# Reviewing a minibinder interface against a bacterial VapC family toxin

Target, a type II toxin-antitoxin system VapC family toxin: MKYLVDTNVCIFLMKNTYPAMTRRFLSMDPSDFYISSVTLYELEYGAEKSKWGERNRNNLMLFLSPFSIIPFDSNDAYYAGKIRNYLEEKGTLIGPYDIQIAAQGLARNMVVLTHNVDEFKRVPDLKTEDWVA

Starting binder, 93 residues: LEILIFLFEKNPGKYKGIKPLIYKFVEELEKEYEENSDDDDDDDDDEEIKKKIKLIKKVLKENDDDDDGPTIVTILWALKSLEKKLEKRIRRR

Modelled complex:
Amino acid sequence: MKYLVDTNVCIFLMKNTYPAMTRRFLSMDPSDFYISSVTLYELEYGAEKSKWGERNRNNLMLFLSPFSIIPFDSNDAYYAGKIRNYLEEKGTLIGPYDIQIAAQGLARNMVVLTHNVDEFKRVPDLKTEDWVA
Amino acid sequence: LEILIFLFEKNPGKYKGIKPLIYKFVEELEKEYEENSDDDDDDDDDEEIKKKIKLIKKVLKENDDDDDGPTIVTILWALKSLEKKLEKRIRRR
Repeated sequence: MKYLVDTNVCIFLMKNTYPAMTRRFLSMDPSDFYISSVTLYELEYGAEKSKWGERNRNNLMLFLSPFSIIPFDSNDAYYAGKIRNYLEEKGTLIGPYDIQIAAQGLARNMVVLTHNVDEFKRVPDLKTEDWVA
Repeated sequence: LEILIFLFEKNPGKYKGIKPLIYKFVEELEKEYEENSDDDDDDDDDEEIKKKIKLIKKVLKENDDDDDGPTIVTILWALKSLEKKLEKRIRRR
């Protein structure tokens, strides 16, 4: 099973906010976990905004190293266009970065790991799981 | 590695005792990698493994005086990935 880990879950892991969730990740093969280039962008912005030094950036680099990073490509854009128009017509639009992550989840048949399930479940056929218990 | 994860979970806030065991485990993995790499082709996996070992050592050294649980989690996560890559490499032989 391939999991696409959203930005907030990445932060929870890095801070060990939910030890039971951390244990679940550590019990599994890291090759099953992916992050979006959008999530990478958000983490890099957070590091710049917080004025992280070399030590914290090395920690971030090490944290990211087991994940496969997926780009937002032309096929993802095709799905994102369809998702956005659908949600606009229903009056249930979600954030633009969430649309991009949802598009990647659909296009690549991945389960989106998120604590923000209410937003992502608005996307038809998208598989989501919340490991924050 | 599973023993290290177990010790980490059972000793919250007392991580200085685990660091020497982590250093020893990294040294054992590096030795195993070097012994098995003599027969392997140079490829992208080989460079990735070398870079990860170096980064693990760097983060360990930078945090040697800290008692920081989140940093230990990051190291354990990276070690899990490295262990899996080395297991797959040995099986291909």

The site is mostly helical. The target's Phe25, Leu26, Pro30, Phe33, Leu62, Phe63, Pro66 and Phe67 form a hydrophobic patch, bordered by polar residues including Arg23, Asp29, Glu54, Arg55 and Asn58. Binder helix 4 crosses the patch, helix 3 runs beside the target's Asn58 and Leu62, and helix 1 reaches its Arg23 and Leu26.

All structures here are models, and every effect on binding is predicted from them rather than measured. Each step changes the parent sequence, meaning the best binder so far.

## Helix 4 and the neighboring helices

Step 1 changes threonine 74 to valine, alanine 78 to glutamate and lysine 80 to tyrosine. Thr74 rests on target Leu62 and Phe63, Ala78 on Leu62, and Lys80 on Pro30 while hydrogen bonding to the Leu26 backbone. The result is a large predicted loss, with no reliable placement of the binder. Forcing a charge against target Leu62 is a plausible cause, though any of the changes could contribute.

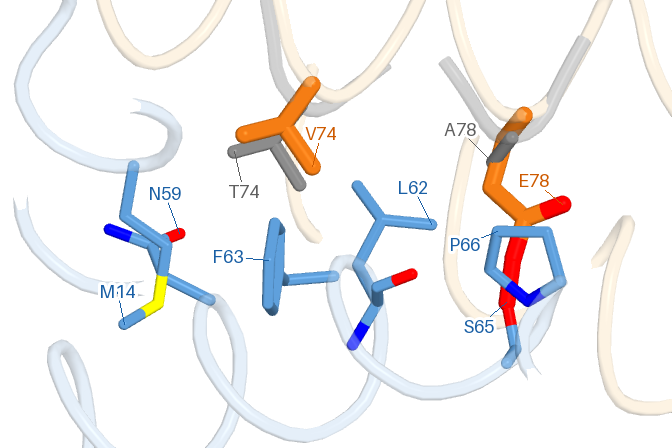
Threonine 74 to valine and alanine 78 to glutamate near target Leu62, Phe63 and Pro66, with old side chains gray, new ones orange and target residues blue. Here and below, any dashes link polar atoms that lie close in one sampled model; the text counts only contacts that most of the models share.

Step 2 changes leucine 55 to tyrosine and leucine 76 to valine. Leu55 lies against target Asn58, Met61 and Leu62, while Leu76 only grazes Leu26. The design ranks worse. Val76 settles on target Leu26, and Tyr55 hydrogen bonds to Asn58 but leaves Met61. Other helix 3 contacts also disappear, suggesting that the ring disturbs how this helix sits.

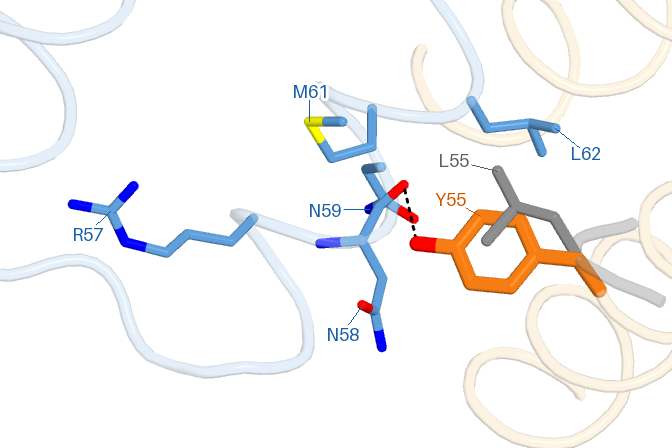
Leucine 55 to tyrosine beside target Asn58, Met61 and Leu62.

Step 3 changes glutamate 9 to alanine, glutamate 62 to phenylalanine and valine 73 to alanine. Glu9 touches target Arg23, and Val73 touches Asn16 and Thr22. Glu62 meets target Arg55 and hydrogen bonds to Asn58, close to the like-charged Glu54. Predicted affinity is about the same, and the parent stays. Ala9 still reaches target Arg23, but Phe62 and Ala73 make only faint contact, and the binder's polar links to Arg55 vanish. Relief of charge repulsion may offset these losses.

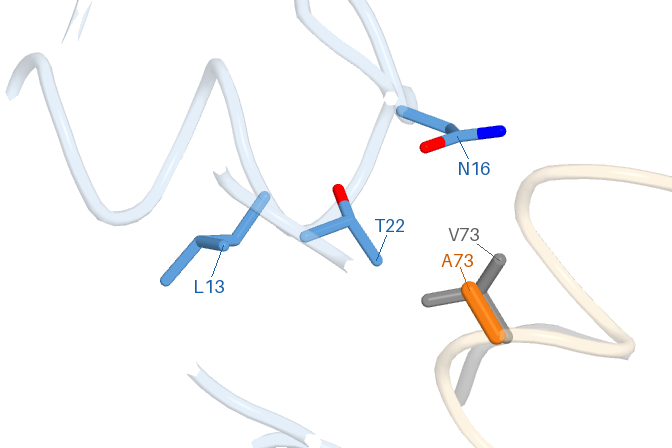
Valine 73 to alanine near target Leu13, Asn16 and Thr22.

Step 4 changes glutamate 9 to glutamine, next to target Arg23, and lysine 80 to aspartate, where the lysine bonds to the target's Leu26 backbone and touches Pro30. This is predicted to weaken binding. Gln9 hydrogen bonds to target Arg23, while Asp80 keeps only the Pro30 contact. A short, acidic side chain cannot donate to a backbone carbonyl as lysine can, which may explain the loss.

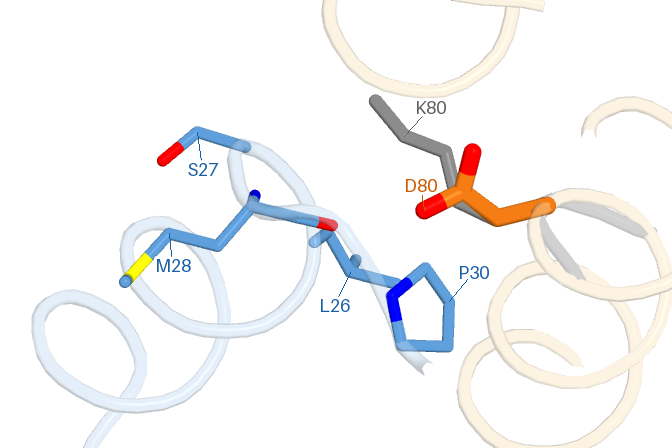
Lysine 80 to aspartate beside target Leu26, Ser27, Met28 and Pro30.

Step 5 changes isoleucine 5 to phenylalanine and serine 81 to tryptophan. Ile5 sits on target Leu26, and Ser81 on Pro30 and Pro66. The ranking hardly moves, so neither change is kept. Both rings meet the same partners as before, and binder Lys52 adds a hydrogen bond to target Ser65. These positions seem to accept bulk without profiting from it.

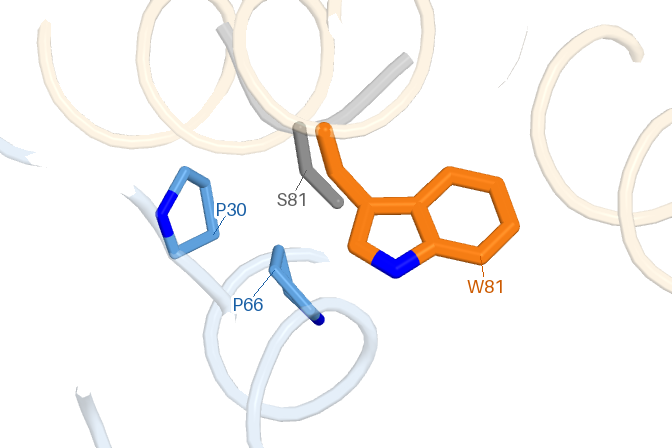
Serine 81 to tryptophan beside target Pro30 and Pro66.

## The polar edge and the hydrophobic patch

Step 6 changes glutamate 62 to glutamine and valine 73 to alanine. Glu62 contacts target Arg55 and Asn58 near Glu54, and Val73 contacts Asn16 and Thr22. The pair gives a predicted gain and becomes the parent sequence. Gln62 keeps the hydrogen bond to target Asn58 and adds one from its backbone to Arg55, though binder Asn63 loses its own bond to that arginine. Ala73 makes little contact. Glutamine probably helps by shedding the charge while preserving glutamate's shape and polarity, but its effect is not isolated.

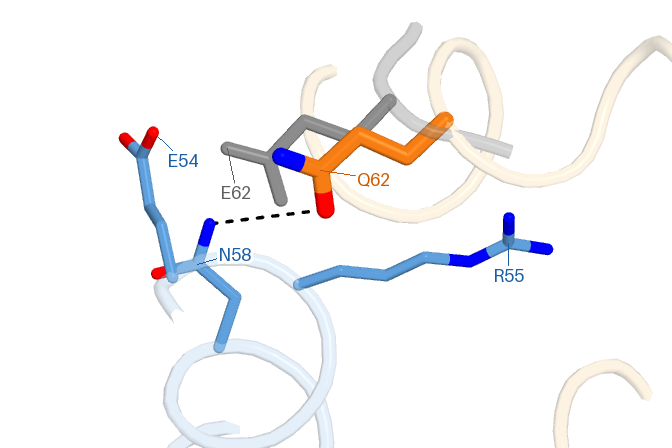
Glutamate 62 to glutamine among target Glu54, Arg55 and Asn58.

Step 7 changes leucine 4 to valine, threonine 74 to isoleucine and tryptophan 77 to phenylalanine. Leu4 has no lasting target contact, and Thr74 touches target Leu62 and Phe63. Trp77 nestles among target Phe25, Leu26, Pro30, Phe33, Phe63, Pro66 and Phe67, hydrogen bonding to the Phe63 backbone. Predicted affinity decreases. Val4 stays clear of the target and Ile74 extends to its Met14, but Phe77 loses Phe63 entirely. The likely cost is the smaller ring, which lacks tryptophan's NH donor.

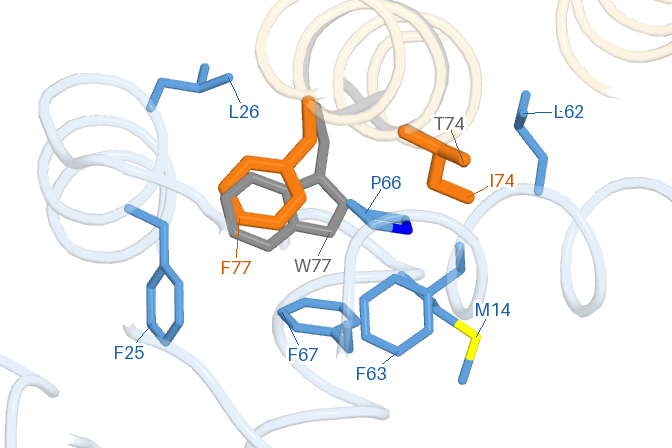
Tryptophan 77 to phenylalanine and threonine 74 to isoleucine, with target Met14, Phe25, Leu26, Leu62, Phe63, Pro66 and Phe67.

Step 8 changes glutamate 9 to glutamine, glutamine 62 to serine and alanine 78 to glutamate. In this parent, Glu9 forms a salt bridge with target Arg23, Gln62 bonds to Arg55 and Asn58, and Ala78 touches Leu62. The design ranks far worse, and the model finds no convincing binding arrangement. Glu78 is shared with step 1, which strengthens the suspicion against it, although the other changes may also cost polar contacts.

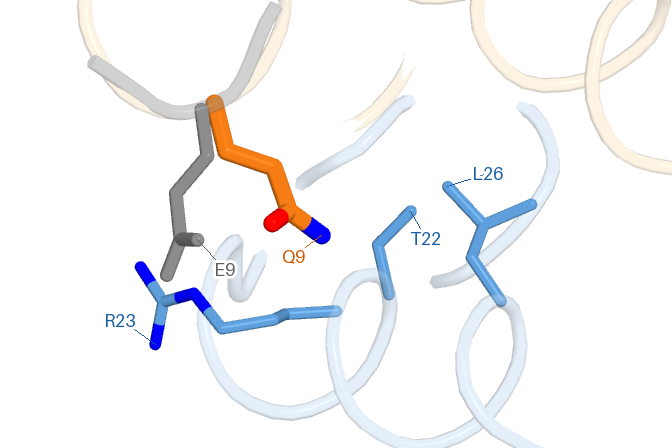
Glutamate 9 to glutamine near target Thr22, Arg23 and Leu26.

Step 9 changes aspartate 66 to asparagine and alanine 78 to arginine. Asp66, in a binder loop, pairs with target Arg55, and Ala78 faces Leu62. Predicted affinity decreases sharply, leaving the binder's position uncertain. Asparagine cannot form the salt bridge, but the recurring pattern suggests that the surface around target Leu62 rejects either charge at binder position 78.

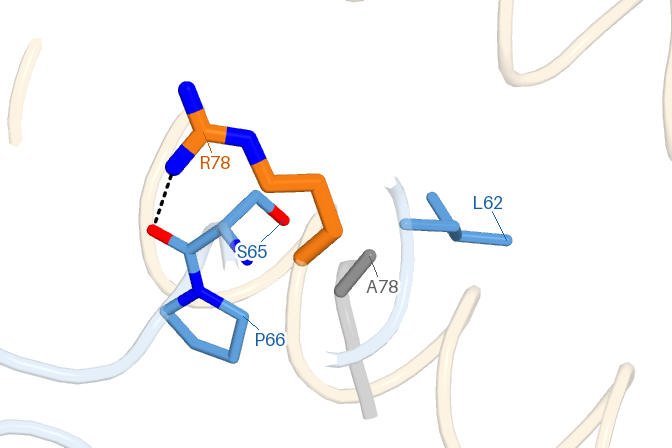
Alanine 78 to arginine near target Leu62, Ser65 and Pro66.

## Around the target's Leu62 and Leu26

Step 10 changes leucine 55 to isoleucine, threonine 71 to serine and lysine 84 to tyrosine. Leu55 contacts target Asn58, Met61 and Leu62, Thr71 brushes Asn59, and Lys84 lies on Asp29. A large predicted loss follows. The new residues keep those partners, Tyr84 adds a hydrogen bond to target Asp29, and binder Gln62 adds one to Asn59. Binder Trp77 loses its bond to the target's Phe63 backbone, which may matter, but the contacts do not explain so large a drop.

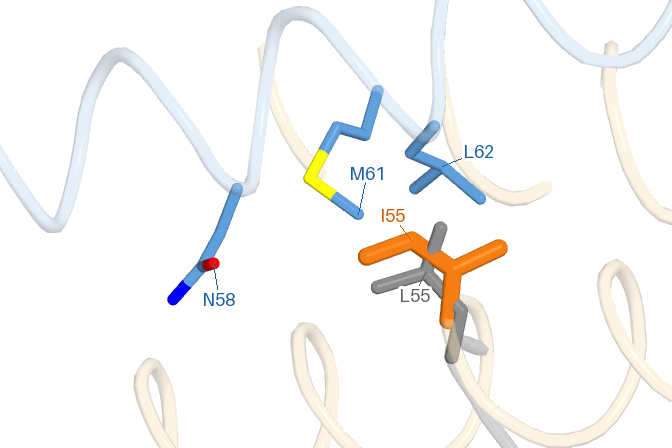
Leucine 55 to isoleucine against target Asn58, Met61 and Leu62.

Step 11 changes asparagine 63 to tyrosine and threonine 74 to tyrosine. Asn63 skims target Arg55, and Thr74 sits on Leu62 and Phe63. The changes are predicted to weaken binding. Tyr63 finds no stable partner, whereas Tyr74 adds target Asn59 and Met14, bonding to the latter's backbone. Meanwhile binder Ile56 leaves target Leu62, and Gln62 loses its backbone bond to Arg55. The rings may crowd helix 3 out of position.

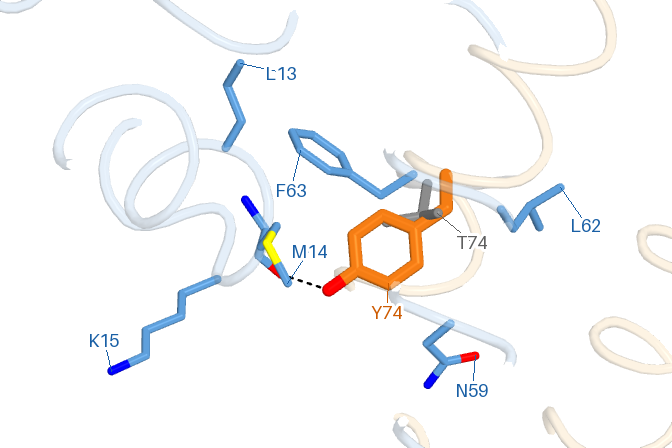
Threonine 74 to tyrosine among target Met14, Asn59, Leu62 and Phe63.

Step 12 changes leucine 76 to tryptophan and lysine 80 to phenylalanine. Leu76 now rests on target Leu26, and Lys80 bonds to that residue's backbone beside Pro30. The design ranks much worse and has no dependable docked structure. The rings may be too bulky together, and phenylalanine cannot replace the lysine's hydrogen bond.

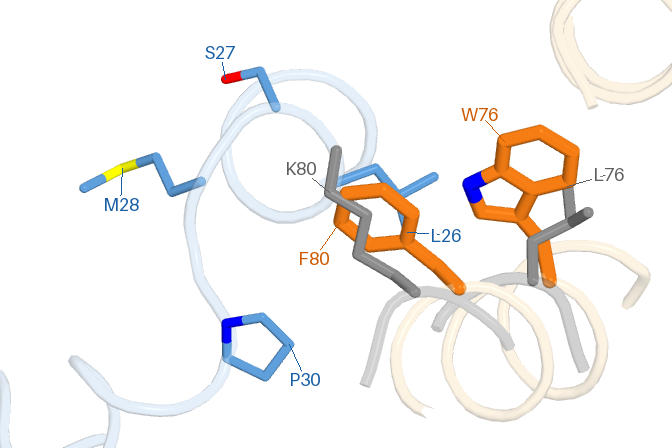
Lysine 80 to phenylalanine and leucine 76 to tryptophan near target Leu26, Ser27, Met28 and Pro30.

Step 13 changes isoleucine 56 to valine, valine 59 to asparagine and alanine 78 to tryptophan. All three original residues touch target Leu62, and Val59 also meets Asn58. Predicted affinity decreases. Val56 and Trp78 stay on target Leu62, but Asn59 of the binder disengages, and its Leu55 loses target Met61 and Leu62. Weaker hydrophobic packing is a likely cause. The complex still forms in the model with Trp78, hinting that bulk is tolerated there better than charge.

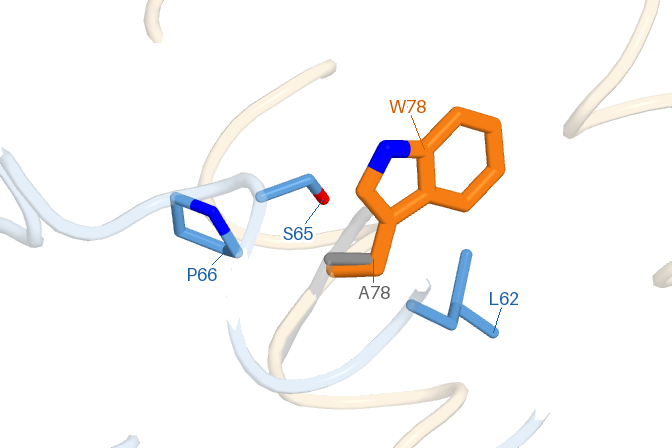
Alanine 78 to tryptophan near target Leu62, Ser65 and Pro66.

## Helix 1 and the faces of helices 3 and 4

Step 14 changes isoleucine 5 to tyrosine and phenylalanine 8 to serine. Ile5 contacts target Arg23 and Leu26, while Phe8 lightly touches Asn16. Predicted binding is essentially unchanged, and the parent stands. Tyr5 spreads onto target Thr22 and hydrogen bonds to Asn16, while Ser8 has no consistent contact. Either the effects cancel or this rim contributes little.

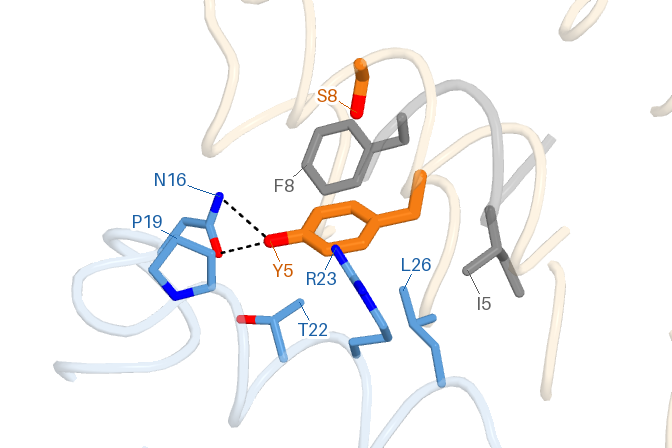
Isoleucine 5 to tyrosine and phenylalanine 8 to serine near target Asn16, Thr22, Arg23 and Leu26.

Step 15 changes glutamine 62 to glutamate, tryptophan 77 to phenylalanine and lysine 84 to asparagine. Gln62 bonds to target Arg55 and Asn58, Trp77 occupies the hydrophobic patch, and Lys84 touches Asp29. The outcome is a predicted loss. Asn84 hydrogen bonds to target Asp29, but Glu62 lacks the backbone bond to Arg55 and Phe77 again loses Phe63. This fits a preference for both Gln62 and Trp77, without separating them.

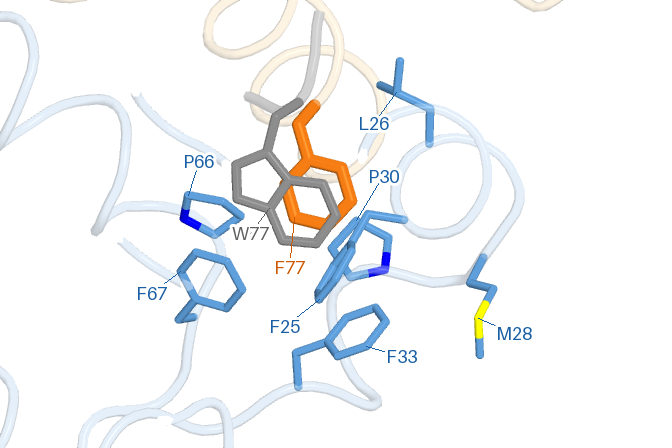
Tryptophan 77 to phenylalanine among target Phe25, Leu26, Pro30, Phe33, Pro66 and Phe67.

Step 16 changes leucine 55 to phenylalanine, lysine 58 to histidine and isoleucine 75 to tyrosine. Leu55 meets target Asn58, Met61 and Leu62, Lys58 forms a salt bridge with Glu54 and touches Asn58, and Ile75 grazes Leu62. The variant ranks worse. Phe55 keeps the same partners and Tyr75 leans on target Leu62, but His58 scarcely reaches Glu54, and binder Val59 leaves Leu62. The added rings apparently cannot make up for the lost salt bridge and packing.

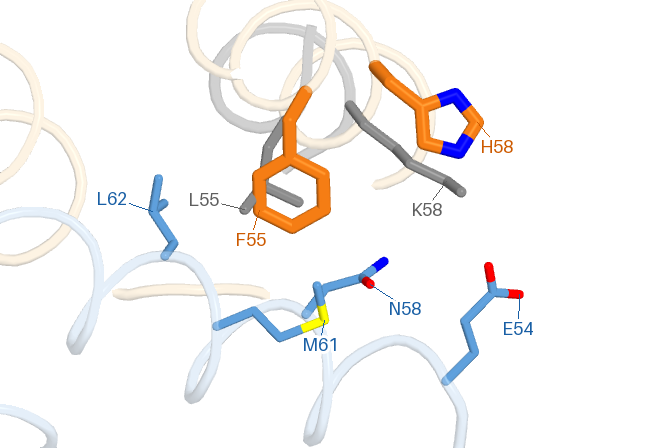
Leucine 55 to phenylalanine and lysine 58 to histidine beside target Glu54, Asn58, Met61 and Leu62.

Step 17 changes glutamine 62 to tyrosine and isoleucine 75 to asparagine. Gln62 bonds to target Arg55 and Asn58, and Ile75 is only just in reach of Leu62. Binding is predicted to weaken. Asn75 remains marginal, and Tyr62 keeps the bond to target Asn58 but not the backbone bond to Arg55. The salt bridges from binder Asp66 and Glu9 also go. As in step 3, a ring at position 62 may disrupt the contacts around target Arg55.

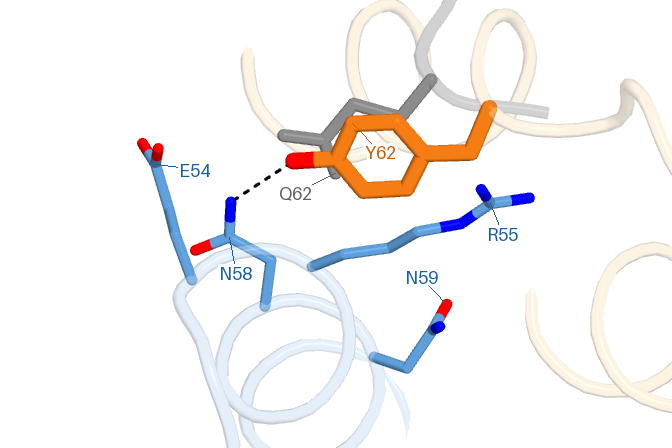
Glutamine 62 to tyrosine among target Glu54, Arg55, Asn58 and Asn59.

Step 18 changes glutamate 9 to leucine, proline 70 to glycine and threonine 74 to isoleucine. Glu9 pairs with target Arg23, Pro70 touches Lys15 and Asn16, and Thr74 touches Leu62 and Phe63. Predicted affinity increases, and all three changes are kept. Leu9 lies along target Arg23 without a salt bridge, and Gly70 makes only slight contact. Ile74 adds target Met14 and Asn59, and binder Thr71 hydrogen bonds to Asn59. Isoleucine may fill this largely nonpolar space better, with glycine letting the helix settle. Ile74 also appears in step 7's predicted loss, alongside Phe77, so it cannot be credited alone.

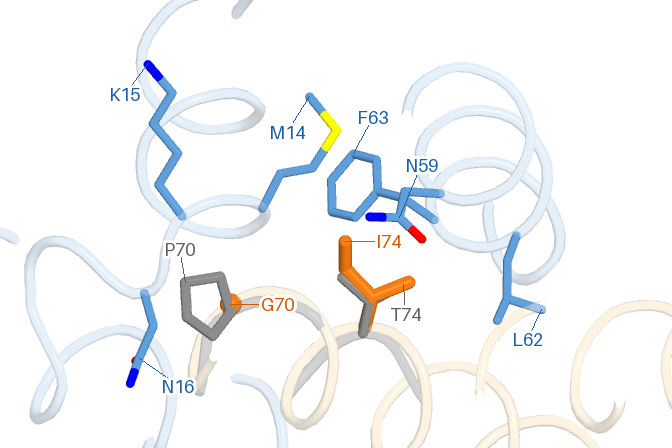
Threonine 74 to isoleucine and proline 70 to glycine near target Met14, Lys15, Asn16, Asn59, Leu62 and Phe63.

## The complete interface

The best design comes from step 18: LEILIFLFLKNPGKYKGIKPLIYKFVEELEKEYEENSDDDDDDDDDEEIKKKIKLIKKVLKQNDDDDDGGTIAIILWALKSLEKKLEKRIRRR

It ranks better than the start and carries Leu9, Gln62, Gly70, Ala73 and Ile74. In its confidently modelled interface, binder Lys88 also forms a salt bridge with target Asp29 and a hydrogen bond to Ser31.

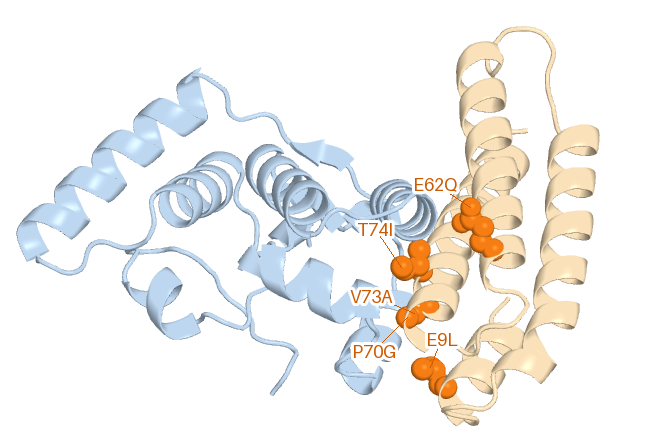
The final complex, with the target pale blue, the binder pale orange and side chains that differ from the start as orange spheres.

## What this target wants

Every step combines changes, so these preferences are inferences. The predictions favor tryptophan at binder position 77, filling the hydrophobic patch and bonding to the target's Phe63 backbone. Around target Leu62 they favor compact nonpolar side chains: binder Leu55, Ile56, Val59, Ala78 and, in the company of Gly70 and Leu9, Ile74.

At the edges, the predictions favor neutral, polar Gln62 facing target Arg55 and Asn58, Lys58 opposite target Glu54, Asp66 opposite target Arg55, and Lys80 reaching the target's Leu26 backbone. Binder positions 5, 8, 9 and 81 appear more permissive.

The predictions most clearly disfavor a charge at binder position 78 and an aromatic ring at position 80. Designs that replace Leu55 or Trp77, or put tyrosine at 62 or 74, also rank worse. Extra contacts from a larger side chain bring no predicted gain in these steps when the established hydrogen bonds and packing are lost with them.